How does a nanobody grip a surface crowded with charge? This site on 60S ribosomal protein L22, from the TACK group of archaea, scatters a few leucines and aromatic rings among many glutamates. A binder has to cover the greasy parts without stranding a carboxylate away from water or a hydrogen-bond partner.

Target: MTELKVDISELKSEGEDLIKELVEFLKEKTNAEIDRATDAVIVKSEESAVPKKHLKVLLKKFLHKTELKDYFRVIGGKEDSLVVKERKLAEE

Starting nanobody: DVQLVESGGGLVQPGGSLRLSCAASGDAAEAGLMGWYRQAPGKQRELVATIRRSGNTDYADSVKGRFTISRDNAKNTVYLQMNSLRPEDTAVYYCNALRWRAGFGIVDYWGQGTLVTVSS

Predicted starting complex, target first:
Amino acid sequence: MTELKVDISELKSEGEDLIKELVEFLKEKTNAEIDRATDAVIVKSEESAVPKKHLKVLLKKFLHKTELKDYFRVIGGKEDSLVVKERKLAEE
Amino acid sequence: DVQLVESGGGLVQPGGSLRLSCAASGDAAEAGLMGWYRQAPGKQRELVATIRRSGNTDYADSVKGRFTISRDNAKNTVYLQMNSLRPEDTAVYYCNALRWRAGFGIVDYWGQGTLVTVSS
């Protein structure tokens, strides 16, 4: 059993309905056990079933589907984690 | 119905200060992103500053160091403290809120605008 952590501490400010949609999206796409913590979504899978790189692609697809890609981006965190991070908007 | 109400505009001398307020209600109060835009006569509306519900802020280069945006999430109110005002800051200032809604995607809300005039 491996665990990948998605830090949603910034994304959740868009509301709980969005986080619920993220959880359902990941369940559909990965067939993994998905747990919600206060500031994270935890993807639990059998060995090698959900690689970190694949999860990053799925998170980017989710942001595109929900029209949020211009407002958030996905970056790598600590080992075995990803962060959905707010974009800076007042740039040229 | 109006979901964003601006206040605090007025006439001020160069070098002066003003504080704008934007009170959000209804769906706009649920926005994760709020900000101020401004439009001078004959010009396009431009971004001034934004603030997220997280507290993260961004500023246009032209106002950085002079303007401060802040947010009181309990009151659903966003403020723009404008210091060291210049004649080129003269514009109508609009409050904006962006909310993501299930089934609708991103929904924009705009206030009516409040006039700021910086003149001798």

Every structure and binding verdict here came from prediction, not measurement. Residues are numbered sequentially along each chain, without an antibody scheme. Each candidate was built on the best design so far, called the reference, and all mutations were in the binder.

## Candidate 1: D58W

Asp58 in CDR2 lay against target Lys88 and Ala90 and hydrogen-bonded to the Leu89 backbone. Under D58W, predicted affinity fell sharply. No reliable pose emerged, but a bulky indole probably could not replace a small polar group so close to that loop.

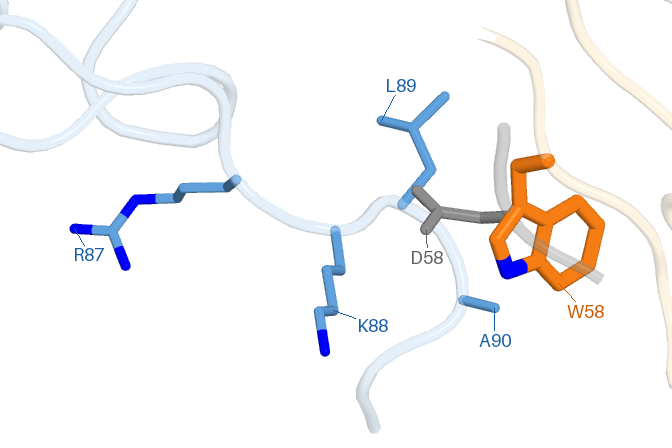
D58W beside target Arg87 to Ala90, with the old side chain gray, the new one orange and target residues blue. The close-ups each come from a single predicted structure, whose polar contacts are dashed; some don't hold up in repeat predictions, and the text doesn't count them.

## Candidate 2: G32D+R53T+N56E

Gly32 in CDR1 grazed target Ser13 and Glu14. In CDR2, Arg53 hydrogen-bonded to the target's Ser13 backbone and Asn56 to its Glu86. Applied to the reference, the trio strongly disfavored predicted binding and left the pose uncertain. Adding two acids and removing a base plausibly repelled the nearby glutamates.

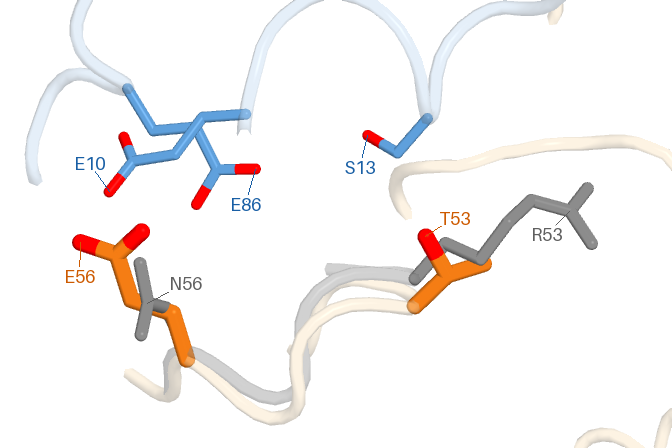
N56E and R53T, laid onto the reference pose, near target Glu10, Ser13 and Glu86.

## Candidate 3: R52Q+L98R+W100D

Arg52 in CDR2 hydrogen-bonded to the target backbone at Tyr71 and Arg87. In CDR3, Leu98 touched target Tyr71, while Trp100 spread across target Asp17, Leu18, Glu21, Thr66 and Leu68. With these mutations, the nanobody was expected to bind far less avidly. It could not be placed confidently. Trading the broad indole for an acid was the obvious suspect, though it was not tested alone.

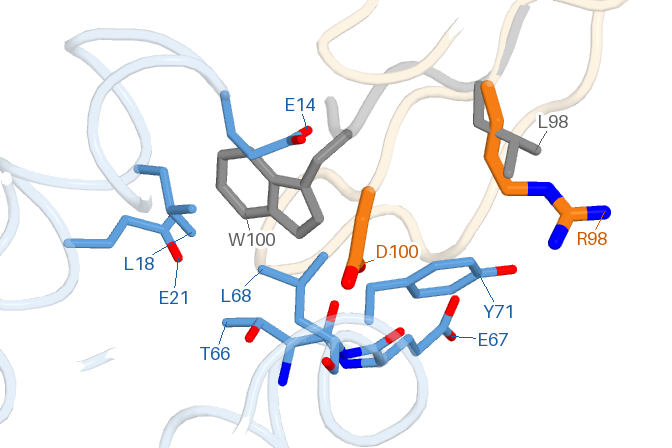
W100D and L98R, laid onto the reference pose, near target Leu18, Glu21, Thr66, Leu68 and Tyr71.

## Candidate 4: G32K+T50K

Gly32 only brushed target Ser13 and Glu14, as CDR2's Thr50 did target Leu89. After both became lysine, computed binding deteriorated badly, with no dependable pose. Positive charge looks attractive here, but the long side chains may have lacked room.

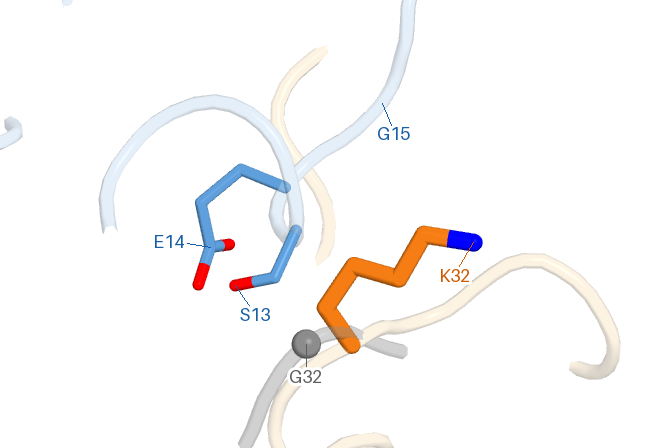
G32K beside target Ser13, Glu14 and Gly15.

## Candidate 5: L33H+A102H

Leu33 in CDR1 rested on target Tyr71 and Leu89, and Ala102 in CDR3 skimmed target Glu21. Under the two histidines, predicted affinity dropped steeply. Rigid, polar rings may have fitted poorly, although no trustworthy structure showed which was at fault.

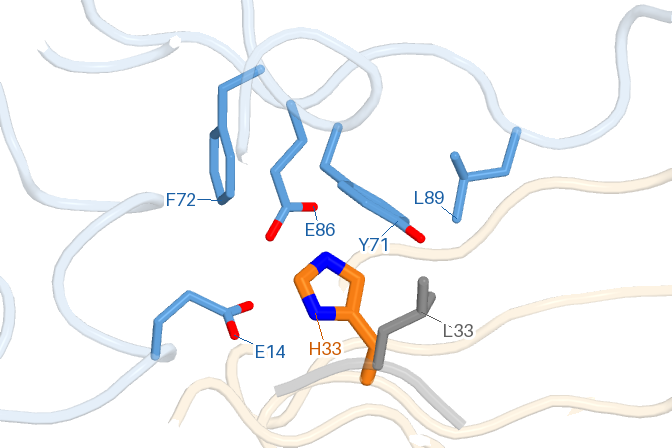
L33H among target Glu14, Tyr71, Phe72, Glu86 and Leu89.

## Candidate 6: L33S+F104R

This pair changed Leu33, on target Tyr71 and Leu89, and CDR3's Phe104, at the edge of target Glu67. It was roughly binding-neutral in the model, so the reference stayed.

Both new side chains made only glancing contact. The binder's Arg52 exchanged its backbone hydrogen bonds for salt bridges to target Glu14 and Glu86, perhaps offsetting the lost packing.

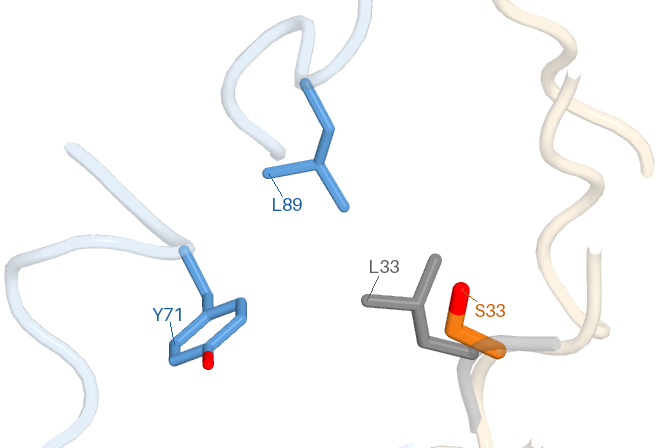
L33S beside target Tyr71 and Leu89.

## Candidate 7: A102G

Ala102 scarcely reached target Glu21. With A102G, the nanobody was predicted to bind less avidly. Glycine kept that faint contact, but binder Ile106 lost its packing and backbone hydrogen bond with target Glu67. Extra flexibility in CDR3 may have been the cost.

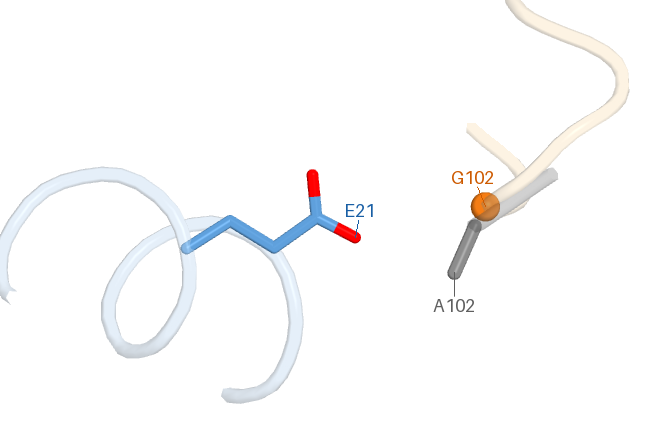
A102G beside target Glu21.

## Candidate 8: G32N+R52F+I106Q

Gly32 bordered target Ser13 and Glu14, Arg52 held the target backbone, and Ile106 in CDR3 covered target Glu67, Leu68 and Tyr71. Modelled binding deteriorated greatly after the three mutations. Without a credible pose, crowding, lost hydrogen bonds and lost hydrophobic packing could not be told apart.

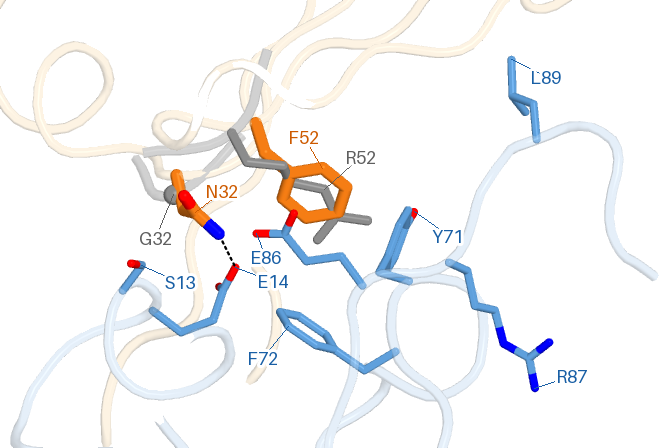
R52F and G32N near target Ser13, Glu14, Tyr71, Phe72 and Glu86.

## Candidate 9: R52F

Arg52 leaned on target Glu86 while bonding to the Tyr71 and Arg87 backbone. Under R52F alone, predicted affinity went up, and this became the reference.

Phe52 packed against target Phe72 and Glu86, and binder Thr50 settled onto target Leu89. Aromatic packing apparently repaid the lost hydrogen bonds, even with binder Asp58 now near the like-charged target Glu91. The previous loss therefore probably involved G32N or I106Q.

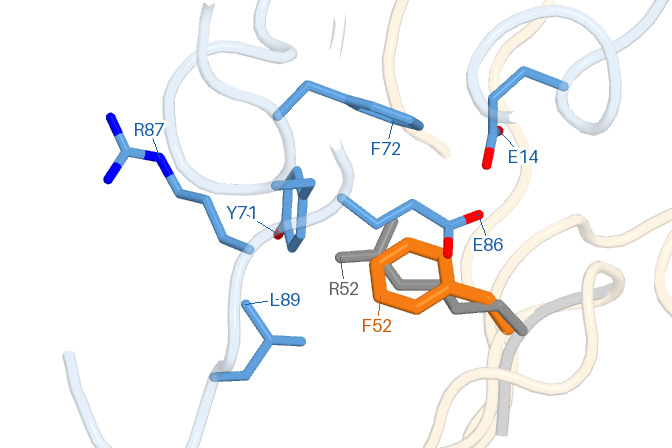
R52F among target Tyr71, Phe72, Glu86, Arg87 and Leu89.

## Candidate 10: S54D

Ser54 in CDR2 hydrogen-bonded to target Glu86. Applied to the new reference, S54D heavily disfavored predicted binding. The pose was unresolved, but the likely chemistry was simple: a hydrogen-bond donor had become a carboxylate facing another carboxylate.

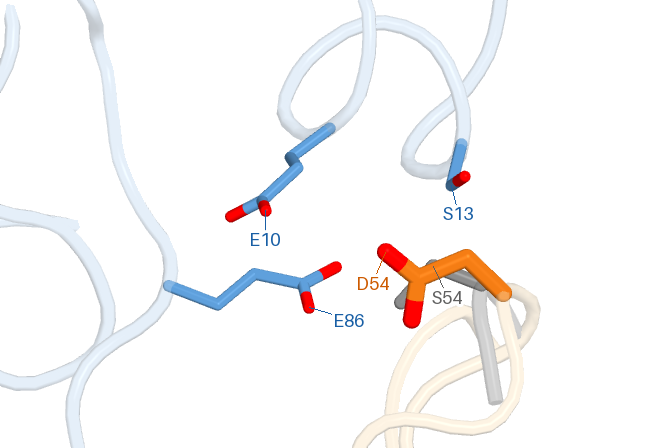
S54D, laid onto the reference pose, near target Glu10, Ser13 and Glu86.

## Candidate 11: L98K+A102S

Leu98 sat against target Tyr71, and Ala102 just reached target Glu21. With this pair, the nanobody was expected to bind more avidly, and both mutations were carried forward.

Lys98 kept the tyrosine contact, presumably through its hydrocarbon stem, while Ser102 hydrogen-bonded to target Glu21. That bond was a plausible gain, though neither mutation was isolated. Binder Ile106 again let go of target Glu67, so that loss alone was unlikely to explain candidate 7.

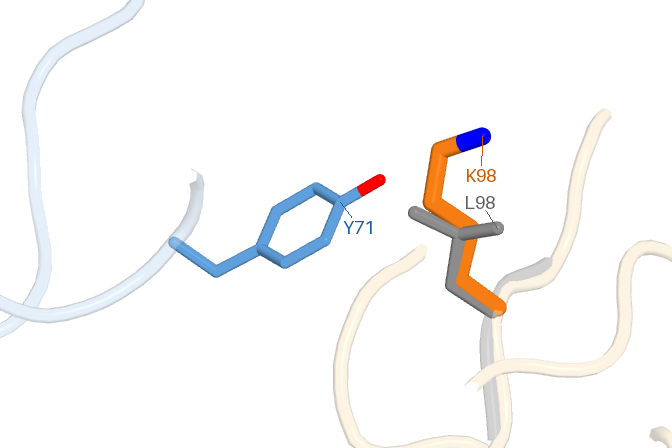
L98K beside target Tyr71.

## Candidate 12: F52R+K98R+W100Y

Phe52 touched target Phe72 and Glu86, and Lys98 touched target Tyr71. Trp100 added a hydrogen bond with the target's Thr66 backbone to its broad packing. After these mutations, computed binding deteriorated severely and no convincing pose remained. Tyrosine may have been unable to match the indole's area and bonding geometry, although Arg98 was also common to this candidate and candidate 3.

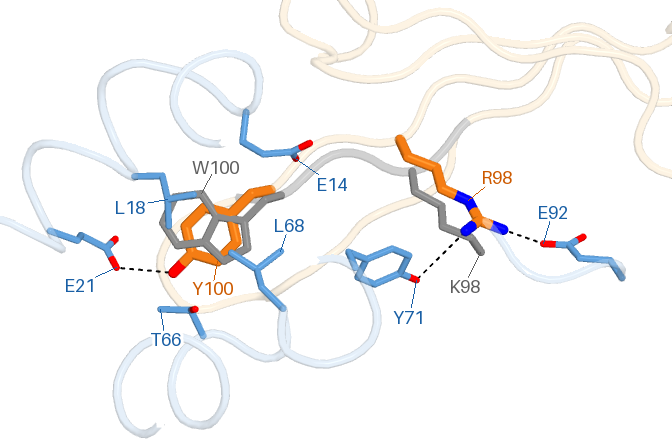
W100Y and K98R near target Leu18, Glu21, Thr66, Leu68 and Tyr71.

## Candidate 13: T57K+D58P+K98N

In CDR2, the Thr57 backbone hydrogen-bonded to target Lys88, and Asp58 to the target's Leu89 backbone. Lys98 lay on target Tyr71. Under this trio, predicted affinity plunged, leaving no reliable pose. Proline, which restricts the backbone and lacks an amide hydrogen, may have disrupted the pairing with the target loop.

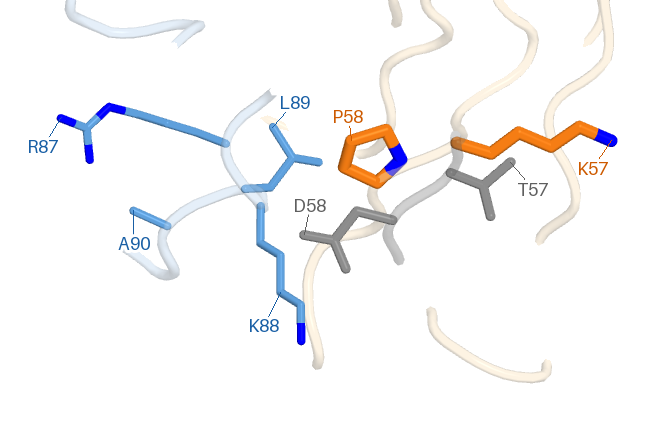
D58P and T57K beside target Arg87 to Ala90.

## Candidate 14: L33V+T50M+S102K

Leu33 contacted target Tyr71, Thr50 met target Leu89, and Ser102 bonded to target Glu21. Together, the mutations strongly disfavored modelled binding.

Met50 kept its leucine contact and Lys102 formed a salt bridge with target Glu21. However, neither Val33 nor binder Ile106 packed against target Tyr71, and binder Asn56 lost a hydrogen bond to target Glu10. The salt bridge apparently could not cover those losses.

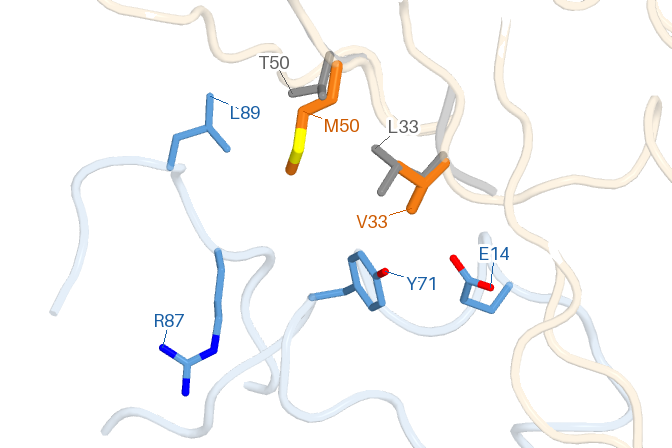
L33V and T50M near target Glu14, Tyr71, Arg87 and Leu89.

## Candidate 15: F52P+Y59K

Phe52 rested on target Phe72 and Glu86, whereas Tyr59, also in CDR2, had no lasting contact. With both replaced, the nanobody was predicted to bind much less avidly. Its placement was uncertain, but proline removed the aromatic ring and may have distorted CDR2.

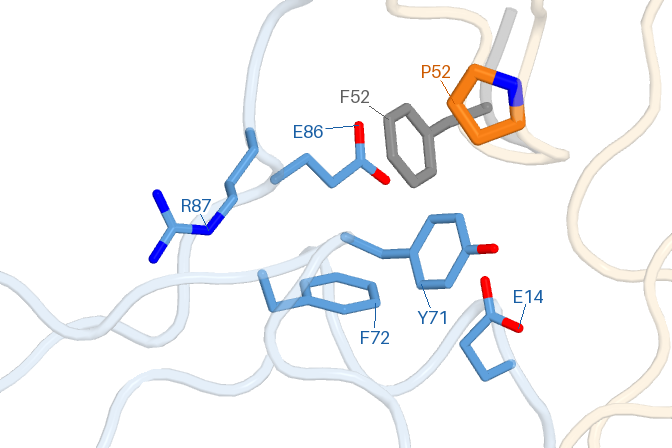
F52P near target Tyr71, Phe72, Glu86 and Arg87.

## Candidate 16: L33I+F52R+R101I

Leu33 touched target Tyr71, Phe52 met target Phe72 and Glu86, and Arg101 in CDR3 had no steady partner. Predicted binding improved after these mutations, making this the reference.

Ile33 reached both target Tyr71 and Leu89, Arg52 recovered its backbone hydrogen bonds, and Ile101 made no consistent contact. Since phenylalanine had earlier beaten arginine, the gain may have come from the isoleucines or from how the three worked together.

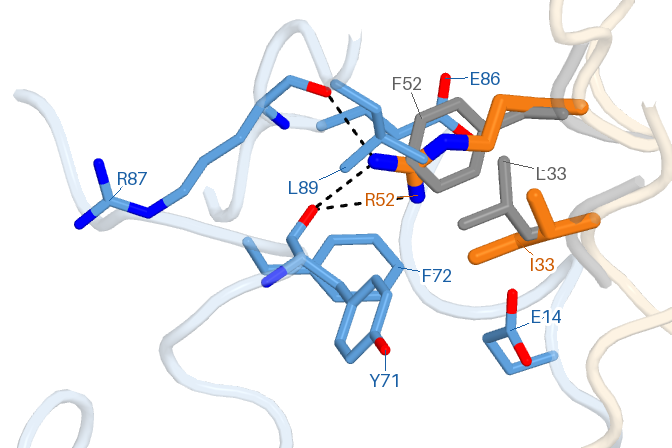
F52R and L33I among target Tyr71, Phe72, Glu86, Arg87 and Leu89.

## What the predictions favor

Candidate 16 was the best overall, with far better predicted binding than the start. Its net mutations were L33I+L98K+R101I+A102S.

Final nanobody: DVQLVESGGGLVQPGGSLRLSCAASGDAAEAGIMGWYRQAPGKQRELVATIRRSGNTDYADSVKGRFTISRDNAKNTVYLQMNSLRPEDTAVYYCNAKRWISGFGIVDYWGQGTLVTVSS

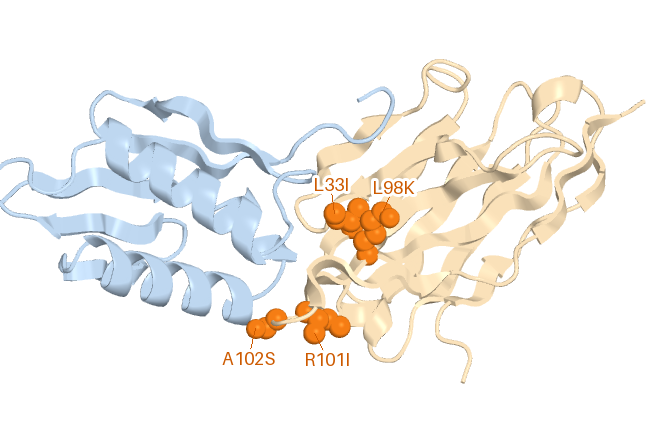
The final complex, with the target pale blue, the binder pale orange and side chains that differ from the start as orange spheres.

The predictions favored hydrophobic packing edged with hydrogen bonds. Binder Ile33, Lys98 and Ile106 supplied hydrocarbon around target Tyr71, while Ile33, Leu47 and Thr50 covered target Leu89. The large indole of Trp100 spanned target Leu18 and Leu68. Binder position 52 accepted either an aromatic ring or an arginine bonded to backbone.

Around that core, the preferred partners for several glutamates were small neutral donors: binder Ser54 and Asn56 for target Glu86, and Ser102 for target Glu21. Binder Arg53 and Asp58 held the target backbone.

The clearest things to avoid, each tested alone, were an acid at binder position 54, tryptophan at 58 and glycine at 102. Combined mutations also cast doubt on replacing Gly32 or Trp100 and on putting proline in CDR2. Despite the site's many acids, adding positive charge was no dependable route to better predicted binding.